Side-chain changes in a minibinder against Clostridium single-stranded DNA-binding protein

The target is single-stranded DNA-binding protein from Clostridium: MNKVYLIGRVTRDLELQHYGTSKRSYIQFTLAVNEYNSATKQDSTNFINVVAFDRKAEILSQYITKGHKLSIQGKIRTGSYFDKNNEKKYTVDIILDDFNFIDNKPNVI

The starting minibinder is: GPEDQYEFQLPLNRFLHSEYDFTPEQEEEHDRAALALARYVRNEESADEIFDRIFEHMEANPGDSLSEVIRFMQELAERLAQ

Here is the predicted structure of the unmutated complex.
Amino acid sequence: MNKVYLIGRVTRDLELQHYGTSKRSYIQFTLAVNEYNSATKQDSTNFINVVAFDRKAEILSQYITKGHKLSIQGKIRTGSYFDKNNEKKYTVDIILDDFNFIDNKPNVI
Amino acid sequence: GPEDQYEFQLPLNRFLHSEYDFTPEQEEEHDRAALALARYVRNEESADEIFDRIFEHMEANPGDSLSEVIRFMQELAERLAQ
Repeated sequence: MNKVYLIGRVTRDLELQHYGTSKRSYIQFTLAVNEYNSATKQDSTNFINVVAFDRKAEILSQYITKGHKLSIQGKIRTGSYFDKNNEKKYTVDIILDDFNFIDNKPNVI
Repeated sequence: GPEDQYEFQLPLNRFLHSEYDFTPEQEEEHDRAALALARYVRNEESADEIFDRIFEHMEANPGDSLSEVIRFMQELAERLAQ
């Protein structure tokens, strides 16, 4: 079983992207997940990378802006690449399965 | 430049992971092939050109396994090196 459920806020405006000449739509964004730790009396924020494909990416790009609160569910996917120093770097992304709007789109000042 | 991993390697890795399940060996083979291709990425336009070659191959060969796609990537990198 590989399932993740998160509630958080989008940290930047979203921009729809395509692989090559529009072969497949995707969007990558960071979700700010805030938690209050009652033992330490402190808030903490985790910044979680989320990737959505195809129709879900298109819907997100049209309706979601910076600060919008979402609930998401998806799967954890790991990946890797070599940086410019030929060092292997590892990534962790949530591949989006579903999302729901939690609040109205925040007003932009 | 330092953005090549974000403009080419990461998007390619994410795309192929959406299409295939990887073994650890295939992940290593993919990463090396993608790195070799990344040497010919000068900007977003050249990244798109390489993506298009990979997608064109996959469309022409819809039964290809991940290993066959990675082999094509290796061959493409070899041709670009000549």

Every structure and every verdict on binding here comes from computation, not measurement.

1. The first design combines L10T, R14I, D31V and F55W. In the starting binder, Leu10 rests on target Tyr81, and Arg14 lies against target Val51 and forms a salt bridge with Asp93. Binder Asp31 engages target Ser80, Phe82 and Lys88, while binder Phe55 meets target Tyr19 and Lys23. The predicted effect on binding is strongly unfavorable. No reliable pose emerges. Removing the charges that pair with target Asp93 and Lys88 is a plausible cause, but no single change can be blamed. The starting sequence remains the working design.

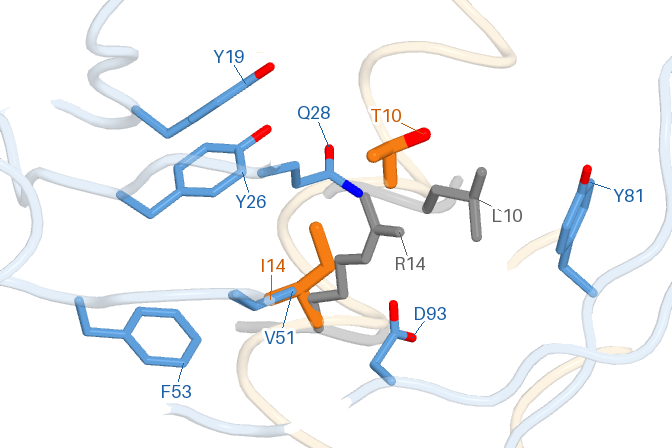
R14I and L10T near target Val51, Tyr81 and Asp93, with old side chains in gray, new ones in orange and target residues in blue. Each close-up shows one of several predicted models, with close polar atoms joined by dashes; the text goes by what most predictions agree on, which may be fewer bonds.

2. F55Y adds a hydroxyl to the binder's helix 3 ring that lies against target Tyr19 and Lys23. In this variant, predicted recognition of the target is poorer, and the change is dropped. The complex cannot be placed with confidence, so it is only a guess that the hydroxyl lacks room or a partner.

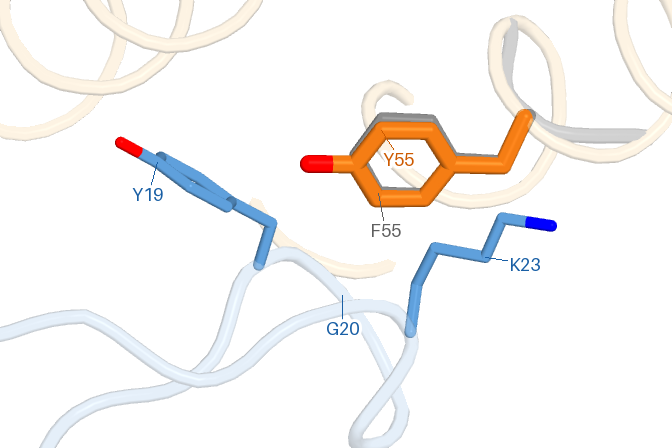
F55Y beside target Tyr19, Gly20 and Lys23.

3. N13R replaces a helix 1 asparagine that only grazes target Gly79 and Ser80. With this change, the modelled association seems to deteriorate sharply, so the binder keeps Asn13. There is no trustworthy pose to inspect. A long, charged side chain may simply not fit so close to the target strand.

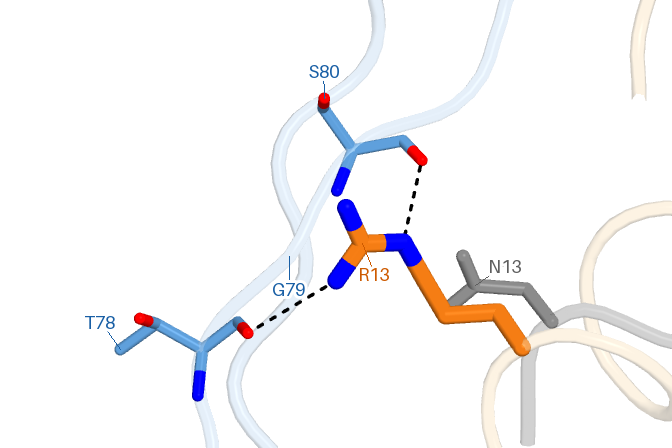
N13R next to target Thr78, Gly79 and Ser80.

4. Y6I, F15Y, H17Q and N43D come together. On the binder's helix 1, Tyr6 brushes target Tyr81, Phe15 contacts target Tyr19 and Arg24, and the His17 backbone hydrogen-bonds to target Arg77. Binder Asn43, in a loop, has no lasting contact. Binding is expected to increase relative to the start, and this becomes the working design.

Binder Ile6 now packs against target Tyr81 and Asp83, and binder Tyr15 hydrogen-bonds to target Arg24 while lying against it and Phe53. Binder Gln17 keeps the backbone bond, leans on target Arg77 and bonds to the Thr78 backbone. The binder's unchanged Arg14 also gains target Tyr26 and Phe53. Helix 1 probably sits better on the target's strands, though the credit cannot be divided among the changes.

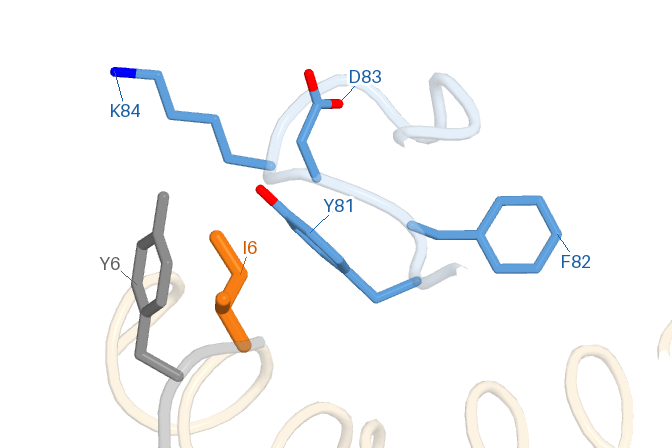
Y6I alongside target Tyr81, Phe82, Asp83 and Lys84.

5. L35E puts a carboxylate in helix 2, where the binder's leucine rests on target Phe82. The prediction amounts to a setback, and the leucine stays. Binder Glu35 still reaches the ring, but a charged group is costly to strip of water and is probably a poorer partner for a nonpolar surface.

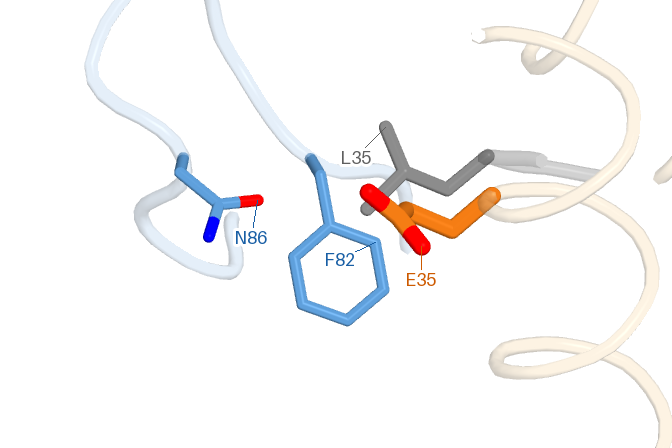
L35E with target Phe82 and Asn86.

6. This design carries Y20W, L35F, E44D and D48E. The binder's loop residue Tyr20 skims target Arg77, its Leu35 covers target Phe82, its Glu44 has no stable partner, and its Asp48 hydrogen-bonds to the target's Gly20 backbone. The computed effect is strongly unfavorable, and none is kept. Binder Trp20 remains peripheral, and binder Phe35 contacts target Phe82 and Asn86. Binder Glu48 still touches target Gly20 but lacks the backbone bond. The longer acid may overshoot its partner, although either enlarged ring could also contribute.

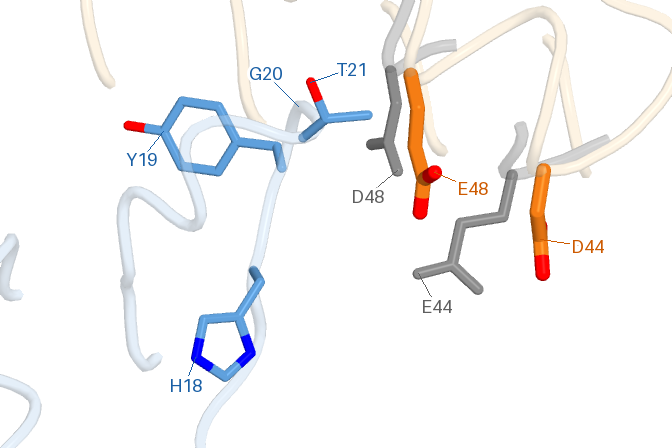
D48E and E44D near target His18, Tyr19, Gly20 and Thr21.

7. Y15V and E28K alter binder Tyr15, which engages target Arg24 and Phe53, and binder Glu28, a helix 2 residue salt-bridged to target Lys88. In this variant, recognition is predicted to be much poorer, so the working design stands. Binder Val15 touches target Tyr19 and Phe53 but gives up Arg24, and binder Lys28 finds no steady partner. Losing the tyrosine's hydrogen bond and putting a positive charge near a target lysine could each hurt.

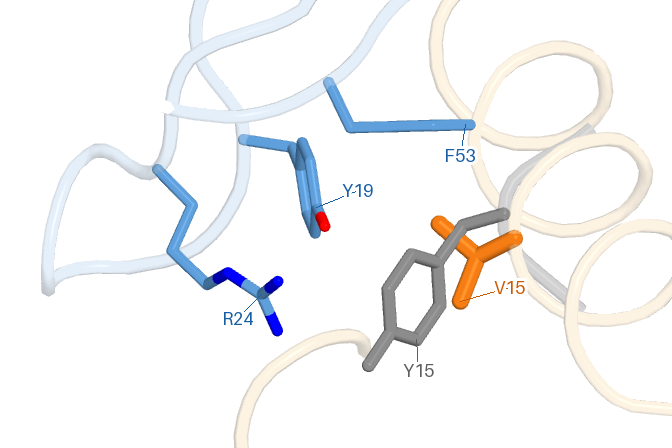
Y15V among target Tyr19, Arg24 and Phe53.

8. R14K changes a binder arginine that hydrogen-bonds to target Tyr26, lies against Val51 and Phe53, and pairs with Asp93. With lysine there, the computed association seems to weaken, and arginine is retained. Binder Lys14 preserves the salt bridge and bonds to target Gln28, but leaves Tyr26, Val51 and Phe53 behind. Charge alone appears insufficient: arginine's broad, flat guanidinium group can pack and donate hydrogen bonds in ways that a small amine cannot.

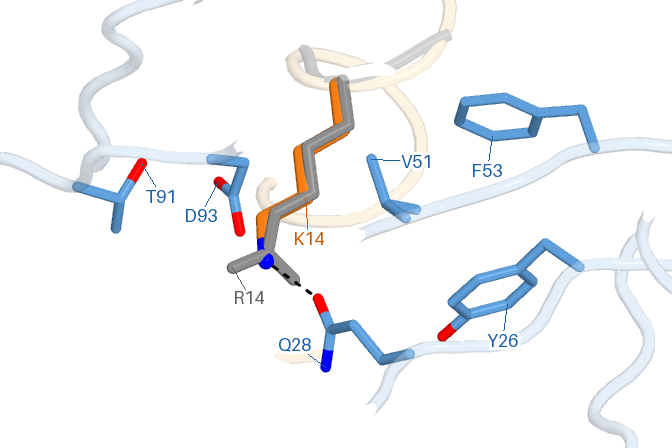
R14K surrounded by target Tyr26, Gln28, Val51, Phe53 and Asp93.

9. Q17L and Y20R both sit near target Arg77. Binder Gln17 contacts that arginine and bonds to the target's Thr78 backbone, whereas binder Tyr20 makes only glancing contact. Binding is expected to fall far below that of the working design, and both changes are discarded. The model offers no dependable pose. Leucine cannot make a side-chain hydrogen bond, and the new arginine might repel target Arg77, but these explanations remain conjecture.

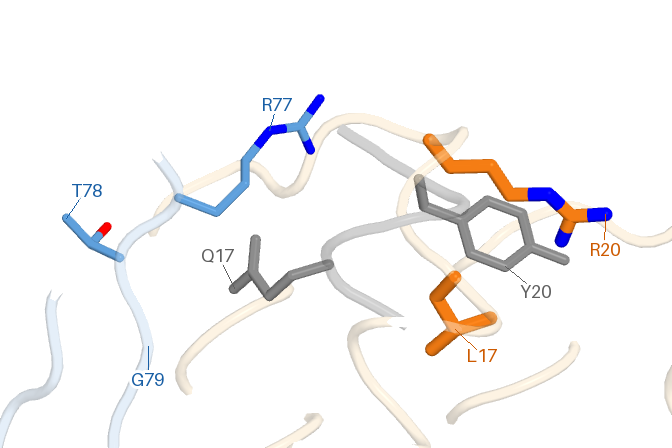
Q17L and Y20R beside target Arg77, Thr78 and Gly79.

10. R14H, E44D, D52N and F55L span helices 1 and 3. Binder Arg14 links target Tyr26 and Asp93, binder Glu44 is unpartnered, binder Asp52 bonds to the side chain and backbone of target Thr21, and binder Phe55 now rests on target Arg24. In sum, this is a large predicted setback and is not adopted. Binder His14 keeps the packing and hydrogen-bonds to target Tyr26 and Asp93, but the salt bridge is gone. Binder Asn52 bonds only to target backbone, and binder Leu55 scarcely reaches the target. Several losses probably add up.

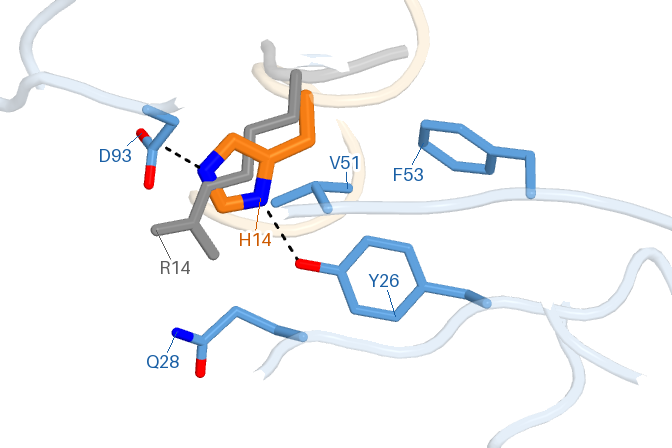
R14H with target Tyr26, Val51, Phe53 and Asp93.

11. P2G and L35R replace the binder's Pro2, which touches target Lys84, and its Leu35, on target Phe82. The pair is predicted to be unfavorable and is set aside. Binder Gly2 hardly meets the lysine, while binder Arg35 stays on target Phe82 and adds a hydrogen bond to Asn86. As with L35E, a charged residue may suit this ring less well, though the glycine could also loosen the start of helix 1.

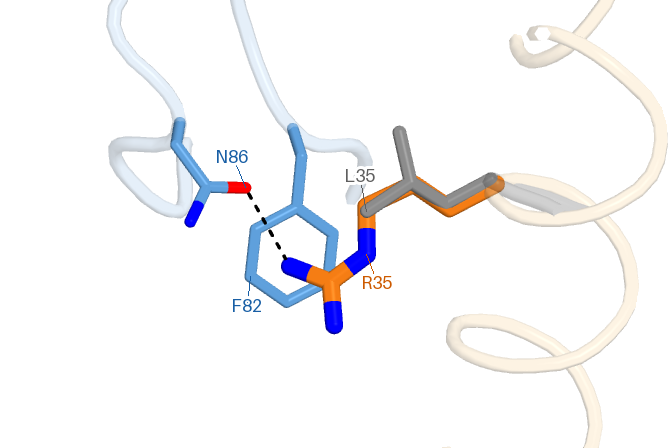
L35R next to target Phe82 and Asn86.

12. F55A removes the binder ring that leans on target Arg24. In this variant, modelled recognition is poorer, so phenylalanine stays. Binder Ala55 has no persistent contact with the target, which suggests that the ring supplies useful packing. Since tyrosine also fares worse, the position seems to prefer a plain nonpolar ring.

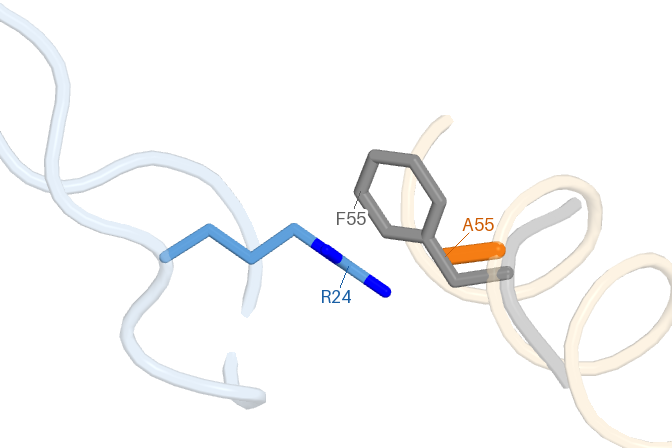
F55A opposite target Arg24.

13. I6V, Y15R, L35F and E44L are made together. Binder Ile6 contacts target Tyr81 and Asp83, binder Tyr15 engages target Arg24 and Phe53, binder Leu35 meets target Phe82, and binder Glu44 is free. With these changes, the predicted association seems to deteriorate, and the working design is unchanged. The binder's Val6 keeps the same partners, its Phe35 adds target Asn86, and its Leu44 stays unengaged. Binder Arg15 bonds to target Tyr19 and forms a salt bridge with Asp54, but loses Arg24. The new contacts apparently do not repay what is given up, although they do not reveal which change is costly.

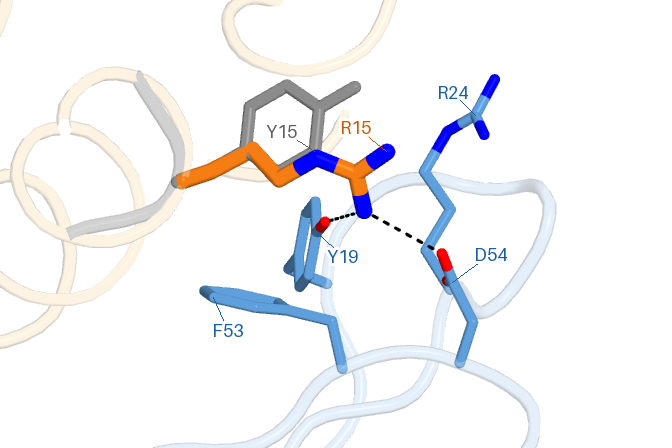
Y15R among target Tyr19, Arg24, Phe53 and Asp54.

14. R14Y and D31N replace binder Arg14, paired with target Asp93, and binder Asp31, which pairs with target Lys88, bonds to Ser80 and touches Phe82. Binding is expected to drop steeply relative to the working design, so neither is kept. Binder Tyr14 still packs against target Val51, Phe53 and Asp93, and binder Asn31 retains only the bond to target Ser80. Neither neutral residue can form a salt bridge, which is a likely reason for the decline.

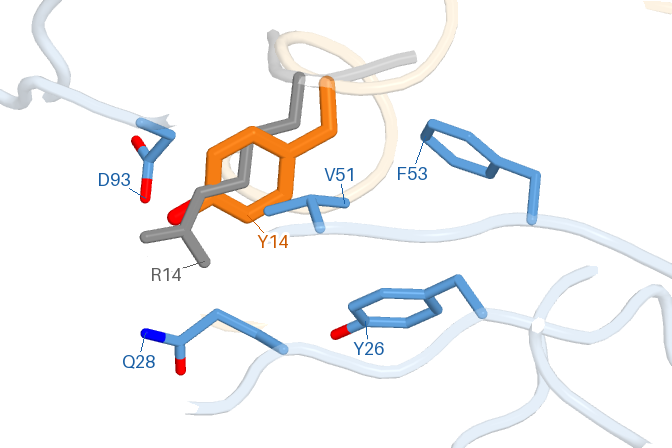
R14Y near target Tyr26, Val51, Phe53 and Asp93.

15. P2Y and F51L alter binder Pro2, against target Lys84, and binder Phe51, a helix 3 residue against target Tyr19. The computed result is a setback, and the pair is dropped. Binder Tyr2 maintains the lysine contact, but binder Leu51 only brushes target Tyr19 and Gly20. Lost contact between the aromatic rings is the more evident explanation, though it is not isolated here.

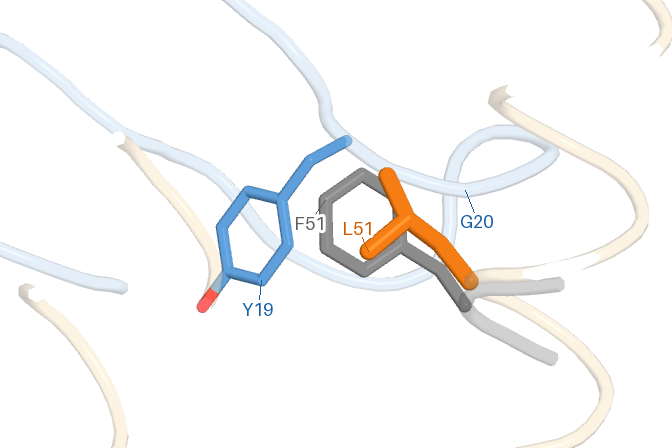
F51L beside target Tyr19 and Gly20.

16. F51V changes only the binder phenylalanine that rests on target Tyr19. The predicted effect is strongly unfavorable, and the binder keeps Phe51. Its replacement still contacts target Tyr19 and Gly20, but over on helix 1, binder Arg14 loses target Tyr26 and Phe53. Valine is small, beta-branched and a modest helix former, so it may alter how the whole bundle sits. Both replacements at this position are consistent with a need for the larger ring.

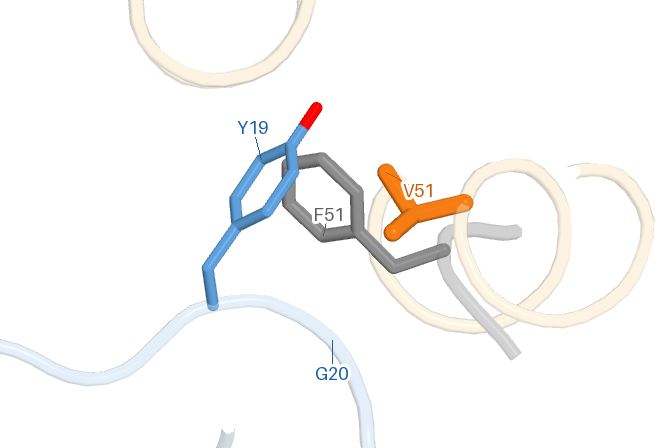
F51V with target Tyr19 and Gly20.

17. E44K reverses the charge of a binder residue at the start of helix 3 that has no regular contact with the target. In this variant, recognition is predicted to be better, and it becomes the working design. Binder Lys44 hydrogen-bonds to the backbone of target His18. Lysine probably helps by offering a donor on a long side chain, which glutamate, aspartate and leucine cannot do. Binder Arg14 loses its contact with target Phe53 here too, so that loss alone is a weak explanation for earlier setbacks.

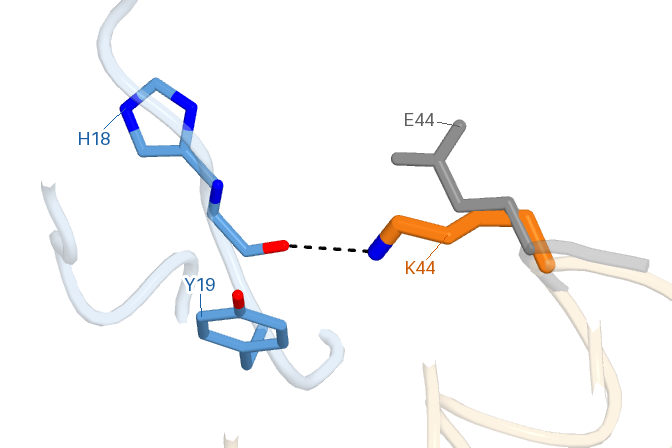
E44K near target His18 and Tyr19.

18. This design brings in D21S, E28T, D31Y and D48N. In the working design, the binder's loop residue Asp21 pairs with target Arg77, and its Glu28 no longer has a steady partner. Binder Asp31 engages target Ser80 and Lys88, and binder Asp48 bonds to the target's Gly20 backbone. With these changes, the modelled association seems to deteriorate greatly, and none carries forward. Binder Ser21 hardly reaches the arginine, and binder Tyr31 lies on target Gly79 and Ser80, bonding to the serine's backbone but losing Lys88. The binder's Thr28 and Asn48 behave much like their predecessors, so the missing salt bridges are the likeliest cause.

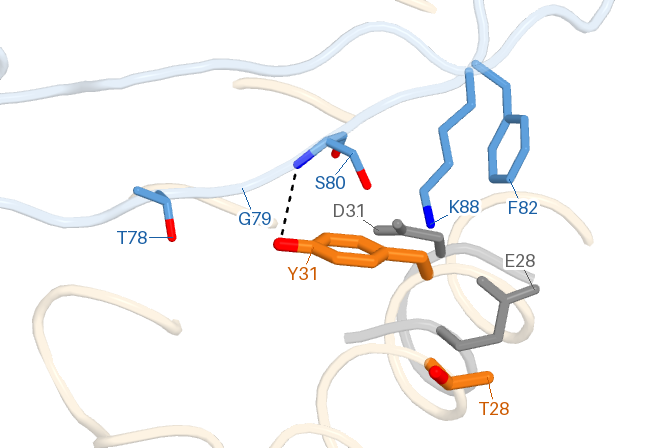
D31Y and E28T alongside target Gly79, Ser80, Phe82 and Lys88.

19. E27Q and D52E alter binder Glu27, which skims target Gly79 and Ser80 from helix 2, and binder Asp52, which touches target Gly20 and bonds to Thr21 from helix 3. Binding is expected to increase over the working design, and both changes are kept. Binder Gln27 remains marginal, while binder Glu52 hydrogen-bonds to the backbones of target Thr21 and Ser22 and to the serine's side chain. Elsewhere, binder Asn13 gains a bond to the target's Ser80 backbone. Glutamate's extra reach may fit the target loop better, but neither change is tested alone.

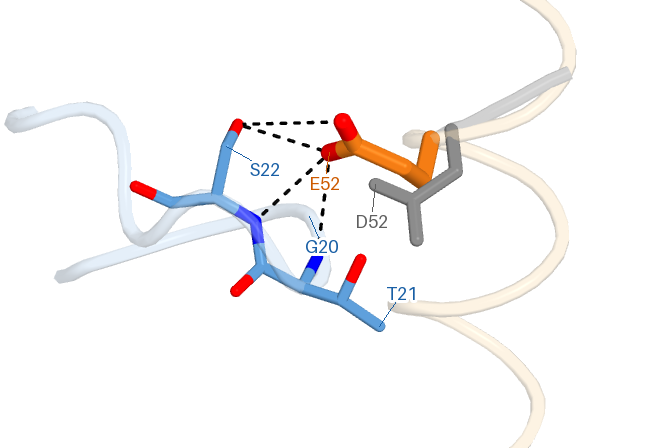
D52E against target Gly20, Thr21 and Ser22.

Design 19 is the best overall, with a confidently modelled interface and predicted binding far better than that of the start. It carries Y6I, F15Y, H17Q, E27Q, N43D, E44K and D52E: GPEDQIEFQLPLNRYLQSEYDFTPEQQEEHDRAALALARYVRDKESADEIFERIFEHMEANPGDSLSEVIRFMQELAERLAQ

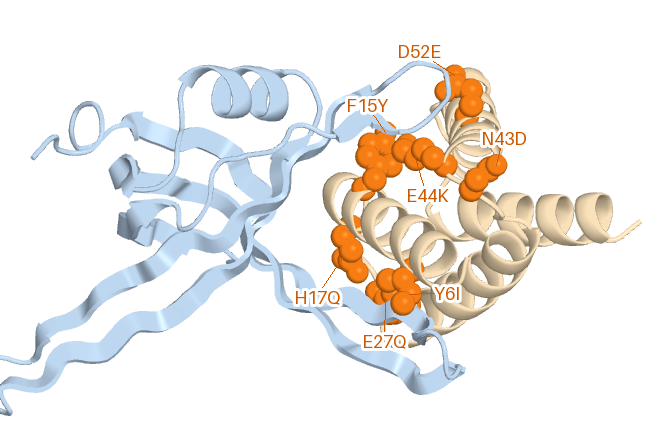
The whole final complex, with the target in pale blue, the binder in pale orange and side chains that differ from the start as orange spheres.

On the binder's helix 1, the predictions favor arginine at position 14, where it combines a salt bridge to target Asp93 with contacts to Tyr26 and Val51. Even lysine falls short. They also favor, as a group, isoleucine at 6 against target Tyr81, tyrosine at 15 against target Arg24 and Phe53, and glutamine at 17 along target Arg77 and Thr78. Position 13 does better with its compact asparagine than with arginine.

In the following loop and helix 2, the favored designs keep aspartates at 21 and 31, facing target Arg77 and Lys88, and leucine at 35 on target Phe82. The evidence for those acids comes only from combined changes. On helix 3, the predictions favor phenylalanine at 51 and 55, against target Tyr19 and Arg24 respectively. They also favor side chains that can hydrogen-bond to the target backbone from His18 to Ser22: lysine at 44 and, less certainly, aspartate at 48 and glutamate at 52.

The predictions argue against neutralizing the binder's salt-bridging residues, shrinking its aromatic side chains at 15, 51 or 55, adding a hydroxyl at 55, or placing a charge at 35. A new hydrogen bond or salt bridge is not enough to justify a change, since several designs gain one and are still predicted to bind less well.